Worked Problems in Binding a Methionine-Rich Copper Chaperone

The target is the copper chaperone PCu(A)C from Actinomycetota, one of a family of proteins that carry copper. The site poses a mixed chemical problem. Its center is greasy, built from methionines, valine and alanine on neighboring strands, with histidines among them. Around that center lie an arginine, several acidic residues and a stretch of exposed backbone rich in glycine. A binder must therefore bury oily side chains in the middle while placing polar and charged groups sensibly at the rim.

The binder is a small protein of three helices. Everything reported here, structures and effects on binding alike, is computed by a structure prediction model: plausible estimates, presumably, but not measurements.

Target sequence: MMKRNMKLKSIAVVAVLTIAFTSCSSDSESTTEESDATVETEVASTEVAAEATITVEDAWARTSPMDATVGAAYMNITSSADDALVGASVDTSVAMMTQVHETTTAADGSMGMQEIKSLPLLAGVKTELKPGGYHVMMMKLVKPLVVGETVSITLTFESGSTQIVEVPVLEEAP
Starting binder sequence: SKEEYYKFIKELKKLAKEIKKDKGKGLSEEEIKEKFFMVYIAFGAPDDYEKFLIKIMRKFLKKAK

Co-folded model of the target and the binder:
Amino acid sequence: MMKRNMKLKSIAVVAVLTIAFTSCSSDSESTTEESDATVETEVASTEVAAEATITVEDAWARTSPMDATVGAAYMNITSSADDALVGASVDTSVAMMTQVHETTTAADGSMGMQEIKSLPLLAGVKTELKPGGYHVMMMKLVKPLVVGETVSITLTFESGSTQIVEVPVLEEAP
Amino acid sequence: SKEEYYKFIKELKKLAKEIKKDKGKGLSEEEIKEKFFMVYIAFGAPDDYEKFLIKIMRKFLKKAK
């Protein structure tokens, strides 16, 4: 890899071969052409759906007792484009602070968790937030989380998109 | 399960011991509660374990005073 050699012969100087390769690289494989046709069709005809789609499924929050100062919510997130979950919030009538957390295991086997600033979302891949893994942590709860209620959680993504999710409080995953 | 229950109780007692040692000095009651609930959430415990968490946590907080 010649990062300092961008001006080298193999990429910069041979304009004639570049012209031939640009023609070849655009049509060299039938599966590639099918992919290019799909991409070209999407670029040319999909102006109606201009932005990535983020889908949140199976969202739920666990119940909390009266003494609880923290709560947790879980969900499955799929984005049509590469993105990342970078924040979560709830109304201050629910909790004063909300973070995305990951469950950790210390060297001595002790369970813990830590805030993560970014949870990668790979295009088309379902990313699970579940008990014992990633979760939305609601901190400094103002009131208990009770079965039959919903919590409105606003998710913020690296792309700048936001999603408001109505999260039911349940005793177990839907 | 019986094994899952004992593992959960072991984690809570391990936390209690660590707080009592040196890390408990200067922590507020709210901070201590947060640590117990964080173990509960990290363990992925079923909701019916909540009562065991509360019993152990409250017992610890009484002794810490």

In the starting model, helix 2 of the binder covers the greasy center: Ile41 reaches Val70, Ala72, Met113 and Met137 of the target, and Phe37 lies against Pro65. Helix 1 runs near the target's Asp108 to Met111, and helix 3 near Pro65, Arg62 and Glu171. Each mutant below is compared with the current lead, which it replaces only if it ranks higher.

1. Q: Ile54 sits on the binder's helix 3. What does the larger, aromatic replacement I54F do?
A: The mutant ranks lower, and the starting design remains the current lead. Ile54 packs against the target's Pro65. With Phe54 the model no longer settles on a reliable placement, so no new contact can be read. Perhaps the bulkier ring fits poorly beside the proline, but the contacts cannot confirm it.

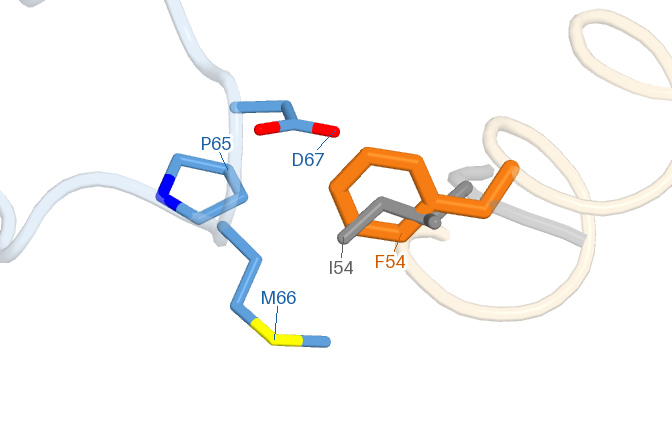
Close-up of I54F with the target's Pro65, Met66 and Asp67; the old side chain is gray, the new one orange and the target's residues blue. Dashes in these pictures mark polar contacts in a single prediction; the text counts only contacts that most of the models share.

2. Q: Four replacements arrive together: E11L on helix 1, E30L on helix 2, A45E in the loop after it, and E50Q on helix 3. How does the mutant compare?
A: It ranks lower, so the lead stands. Beforehand, Glu11 only grazes the target's Gly109, Ser110 and Met111, Glu30 packs on Thr69, Glu50 packs on Pro65, and the backbone of Ala45 hydrogen-bonds to Arg62. None of the four new residues is placed with confidence. The set fails as a whole, and no single replacement can be blamed.

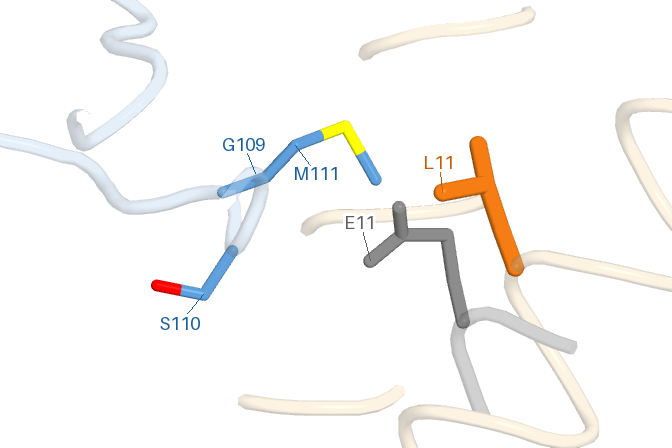
Close-up of E11L with the target's Gly109, Ser110 and Met111.

3. Q: Now combine K14S on helix 1, E34L and F43R on helix 2, and A45L in the loop. What follows?
A: This mutant also ranks lower, and nothing is carried forward. Lys14 had a hydrogen bond to the backbone of the target's Asp108, Glu34 packed on Val70, Phe43 lightly touched Met111, and Ala45 held Arg62 through its own backbone. The model is unsure of the new arrangement at all four positions. Serine is too short to reach as far as lysine, which may contribute, but the replacements are not separated.

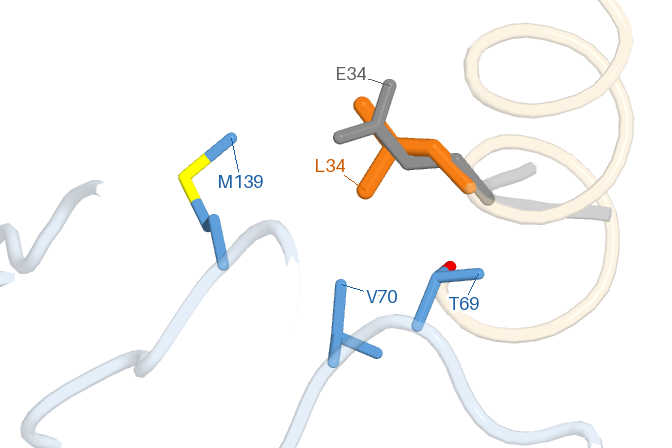
Close-up of E34L with the target's Thr69, Val70 and Met139.

4. Q: Asp47 begins the binder's helix 3, near both a basic and an acidic target residue. What happens with D47V alone?
A: The mutant ranks higher and becomes the current lead. Asp47 makes a salt bridge with the target's Arg62 but also lies against Glu171. Val47 gives up the salt bridge, keeps the contact with Glu171 and adds one with Thr63. A likely reason is charge: valine removes an acid from beside another acid, and in the prediction that outweighs the lost ion pair.

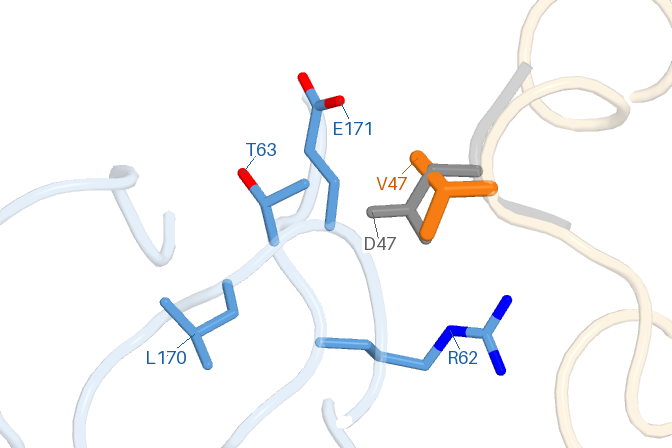
Close-up of D47V with the target's Arg62, Thr63, Leu170 and Glu171.

5. Q: With Val47 in place, what does K14L do on helix 1?
A: It ranks about level with the current lead, which stays unchanged. Lys14 hydrogen-bonds to the target's Ser110, whereas Leu14 packs against that same serine. One polar contact is exchanged for one nonpolar contact, which may be why the two come out nearly even.

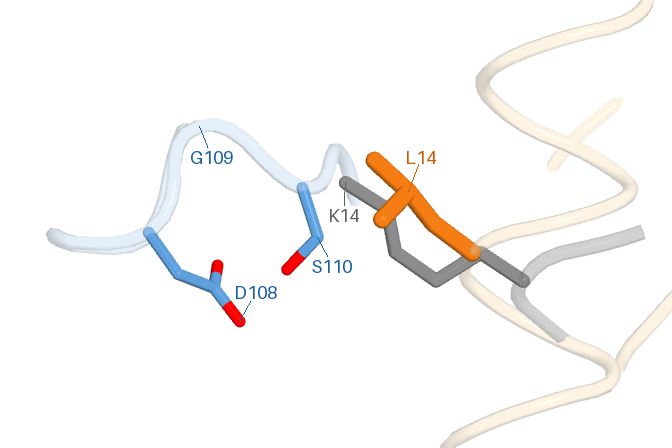
Close-up of K14L with the target's Asp108, Gly109 and Ser110.

6. Q: Met38, on helix 2, faces the target's methionines. What is the effect of M38R, which puts a charged side chain there?
A: The mutant ranks higher and is carried forward. Met38 packs on the target's Met113 and Met137, and Arg38 packs on the same two. Arginine has a long, partly nonpolar chain, which probably lets it keep this packing despite its charge. Why it should do better than methionine, the contacts do not show.

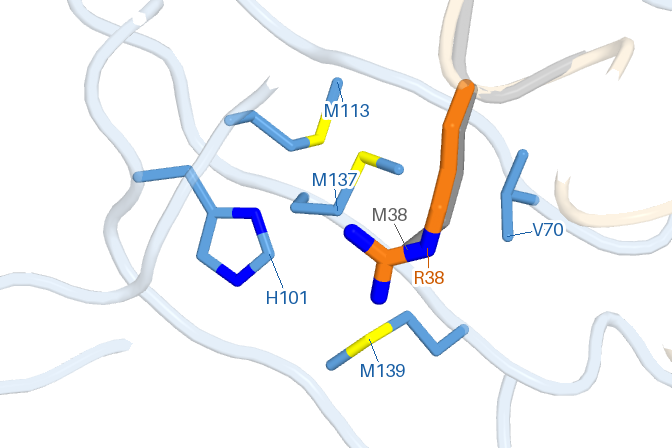
Close-up of M38R with the target's Val70, His101, Met113, Met137 and Met139.

7. Q: Take four replacements on three helices: E11I, I41L, V47H and E50W. Where does the mutant land?
A: It ranks lower, and the lead with Val47 and Arg38 is kept. Ile11 still packs on the target's Met111 but loses the hydrogen bond that Glu11 made to its backbone. Leu41 keeps Val70, Gly71, Ala72 and Met137 but drops Met113 and His135. His47 loses Arg62 while its backbone gains a hydrogen bond to Glu172, and Trp50 extends from Pro65 to Ser64 and Ala68. Added surface on helix 3 evidently does not rescue the set, though the blame cannot be divided.

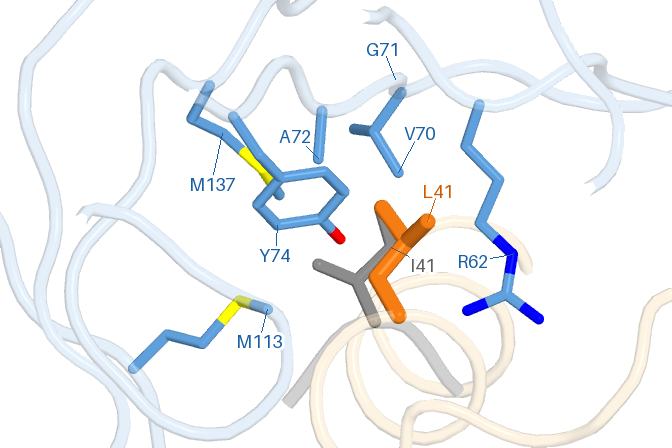
Close-up of I41L with the target's Arg62, Val70, Gly71, Ala72, Tyr74, Met113 and Met137.

8. Q: Y40F, on helix 2, removes just one hydroxyl group. How much does that matter?
A: A great deal: the mutant ranks far lower, and the lead stands. Tyr40 both hydrogen-bonds to the target's Arg62 and packs on it. Phe40 hardly contacts that arginine at all. The ring alone, without its polar group, seems a poor partner for a charged residue.

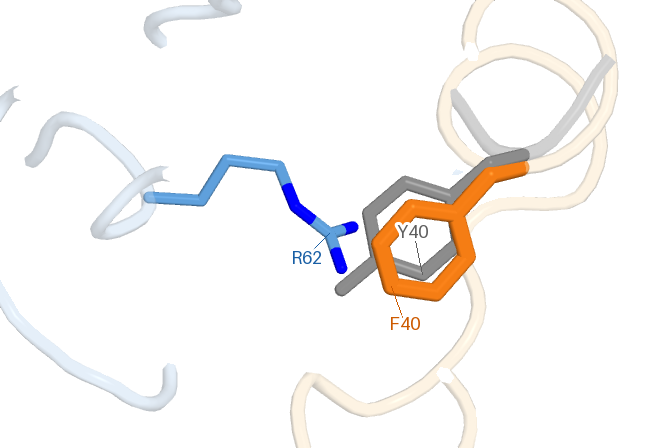
Close-up of Y40F with the target's Arg62.

9. Q: Gly44 lies in the loop between helices 2 and 3. What does G44D bring?
A: It ranks lower, so glycine stays. Gly44 makes only slight contact with the target's Arg62, Pro131 and Gly132, while Asp44 forms a salt bridge with Arg62 and packs on Pro131. Elsewhere, Ile41 loses His135, Ala42 loses Gly112 and Val47 loses Thr63. The new ion pair may cost more in disturbed packing than it returns.

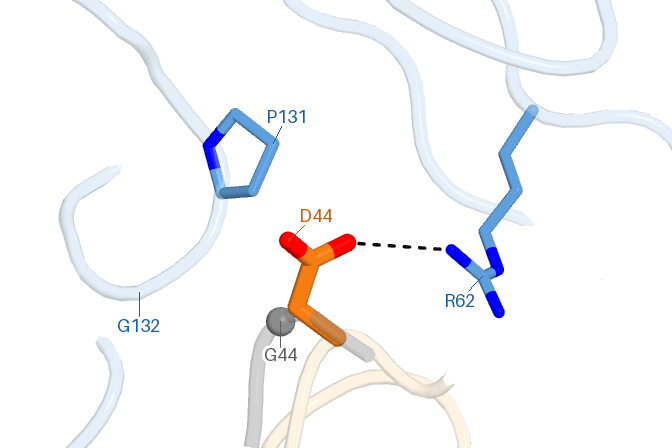
Close-up of G44D with the target's Arg62, Pro131 and Gly132.

10. Q: Phe43 sits near the end of helix 2. What if F43V trims its ring to a small branched side chain?
A: The mutant ranks about the same, and the current lead is retained. Phe43 and Val43 both pack on the target's Met111, and the only recorded loss is Val47's contact with Thr63. A nonpolar side chain of either size apparently serves here.

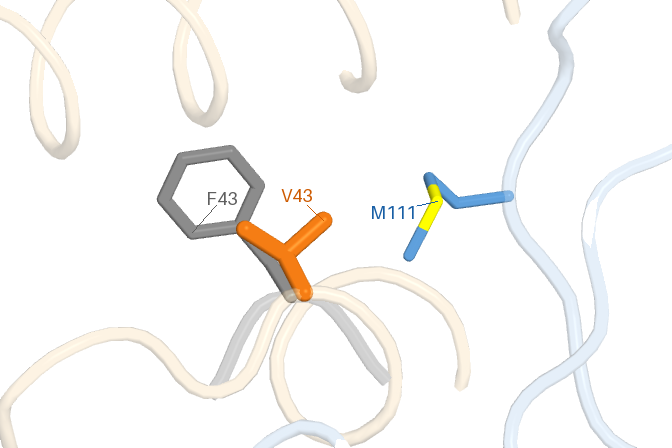
Close-up of F43V with the target's Met111.

11. Q: E11F on helix 1 now joins E34D, Y40H and F43I on helix 2. What is the result?
A: The mutant ranks far lower, and none of it is kept. Phe11 packs on the target's Gly109 and Met111 but lacks Glu11's hydrogen bond to the Met111 backbone. Asp34, shorter than glutamate, only skims Val70. His40 keeps the hydrogen bond to Arg62 but not the packing, while Ile43 still packs on Met111. Arg38 even gains Val70 and Met139, so the drop probably reflects losses elsewhere, which cannot be apportioned.

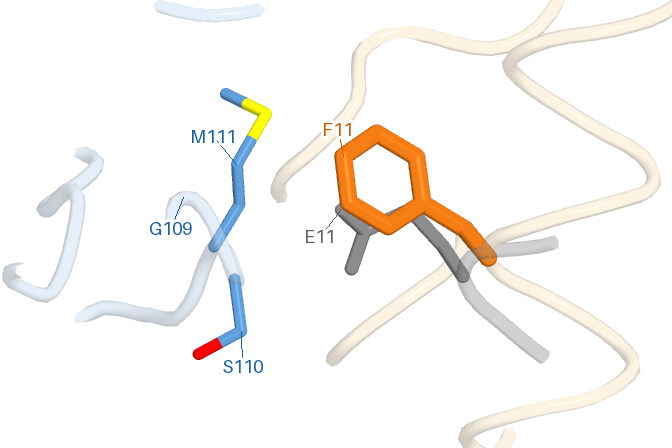
Close-up of E11F with the target's Gly109, Ser110 and Met111.

12. Q: Consider F43Y on helix 2, P46L in the loop, and E50D and R58H on helix 3. How do they fare together?
A: Together they rank lower, and the lead is unchanged. Tyr43 still packs on the target's Met111. Leu46 has no lasting contact, where Pro46 had a slight one with Arg62. Asp50 trades packing on Pro65 for a salt bridge with Arg62, and His58 replaces Arg58's salt bridge to Asp67 with a hydrogen bond and packing. Meanwhile Ala45 loses its backbone hydrogen bond to Arg62, and Val47 loses Thr63 and Glu171. The new ion pair may not repay those losses.

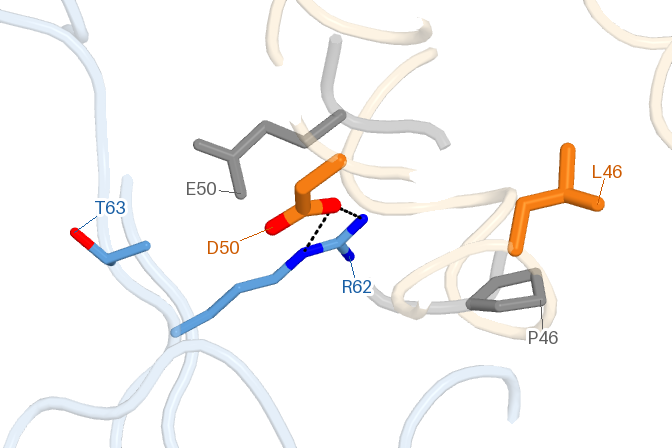
Close-up of E50D and P46L, the old binder laid onto the new pose, with the target's Arg62 and Thr63.

13. Q: What becomes of the lead with E11R and E18F on helix 1 and M57Q and R58Y on helix 3?
A: It ranks far lower, so these replacements are dropped. Glu11 had been hydrogen-bonded to the Met111 backbone of the target, Arg58 had paired with Asp67, Met57 barely met Asp67, and Glu18 sat near the like-charged Asp108. The model gives no trustworthy position for any of the replacements. Removing the acid at position 18 might have been expected to help, but here its effect cannot be isolated.

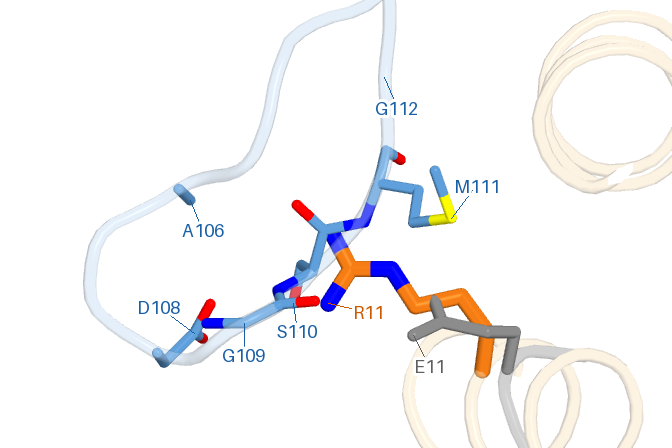
Close-up of E11R, the variant laid onto the earlier design's pose, with the target's Ala106, Asp108, Gly109, Ser110, Met111 and Gly112.

14. Q: Try E11D on helix 1, F37I and I41L on helix 2, and A45K in the loop. Does the mutant displace the lead?
A: No, it ranks lower. Asp11 keeps a hydrogen bond to the target's Met111 backbone. Ile37 gains Val70 but loses Pro65 and Asp67; Leu41 gains Arg62 but loses Val70, Met113 and His135; and Lys45 scarcely reaches Arg62. The binder's Lys7 and Lys33 pick up new hydrogen bonds to target backbone. Those polar gains perhaps fail to offset the thinner nonpolar packing, though the replacements remain entangled.

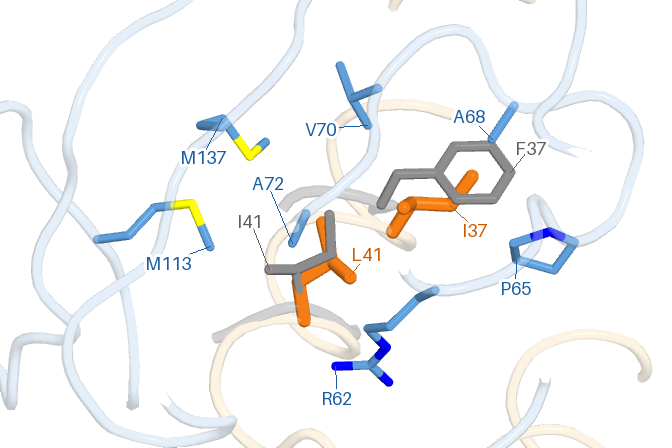
Close-up of I41L and F37I with the target's Arg62, Pro65, Ala68, Val70, Ala72, Met113 and Met137.

15. Q: E11Q and K14L on helix 1 come with D48S and K51R on helix 3. What does this mutant do?
A: It ranks higher and becomes the current lead. Gln11 hydrogen-bonds to the backbone of both Gly109 and Met111 on the target, where Glu11 reached only Met111, and it also packs on Ser110. Leu14 packs on Ser110, as Lys14 did. Positions 48 and 51 have no steady contact before or after. A neutral amide may suit this backbone near the acidic Asp108, but the gain belongs to the whole set.

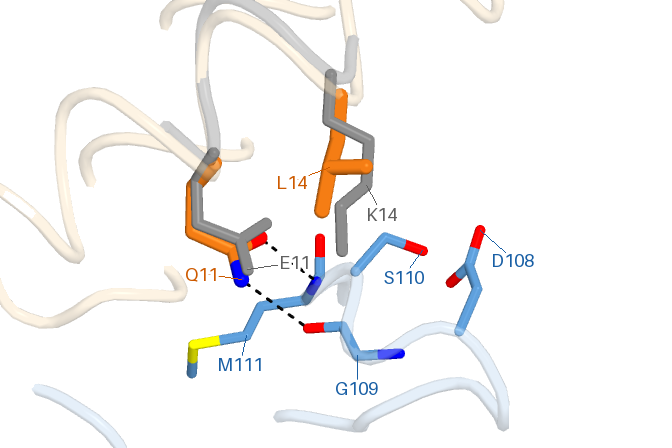
Close-up of E11Q and K14L with the target's Asp108, Gly109, Ser110 and Met111.

16. Q: Finally, A45T makes a small change in the loop. Is it tolerated?
A: Poorly: the mutant ranks far lower, and Ala45 stays. The backbone hydrogen bond to the target's Arg62 survives with Thr45. Lost instead are Lys33's salt bridge with Asp67 and Ala42's packing on Met111 and Gly112. The larger, polar side chain may unsettle the neighboring fit, but the contacts do not show how.

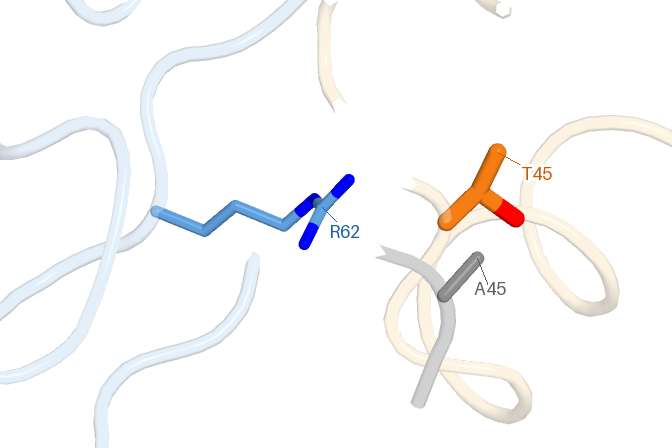
Close-up of A45T with the target's Arg62.

The overall best is the lead set by mutant 15, carrying E11Q, K14L, M38R, D47V, D48S and K51R. It ranks far higher than the starting design, and its interface is predicted with confidence.

Final binder sequence: SKEEYYKFIKQLKLLAKEIKKDKGKGLSEEEIKEKFFRVYIAFGAPVSYERFLIKIMRKFLKKAK

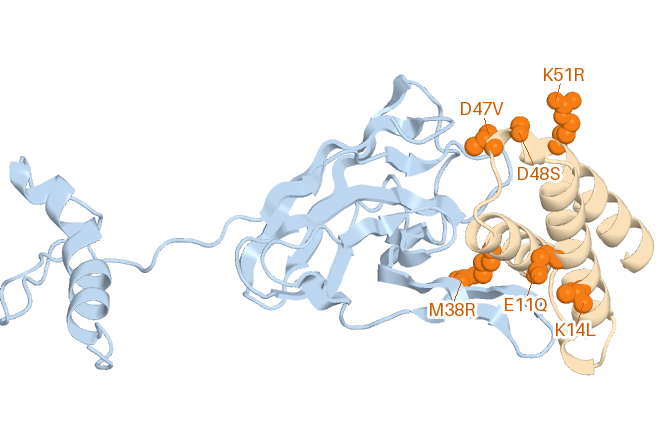
The whole final complex, target pale blue and binder pale orange, with the side chains that differ from the start as orange spheres.

What does this target want from a binder? The predictions favor a nonpolar core on helix 2. Ile41 covers Val70, Ala72, Met113 and Met137, and leucine there loses Met113 in both mutants that carry it, each a lower-ranking combination. Phe37 covers Pro65 and Ala68. Position 43 needs something nonpolar against Met111, with valine about as good as phenylalanine. Position 38 accepts arginine against the methionines, and ranks higher with it.

Arg62 is best met by Tyr40, which supplies packing and a hydrogen bond together; phenylalanine alone is far worse, and histidine appears only in a poor combination. Nearby, Ala45 should stay small, since every larger residue tried there accompanies a lower rank, and threonine does so by itself. Gly44 is also best left alone. At position 47, valine is favored over aspartate beside Glu171.

On helix 1, glutamine at position 11 suits the exposed backbone of Gly109 and Met111, though its benefit is not isolated, and position 14 takes lysine or leucine almost equally. On helix 3, Ile54 and Glu50 sit against Pro65, and no replacement tried at either ranks higher, although those at 50 always came in company.

The main thing to avoid is chasing an extra salt bridge with Arg62. Asp47 had one and valine outranks it, while Asp44 gains one and falls. For this surface, the predictions reward a well-kept fit over added charge.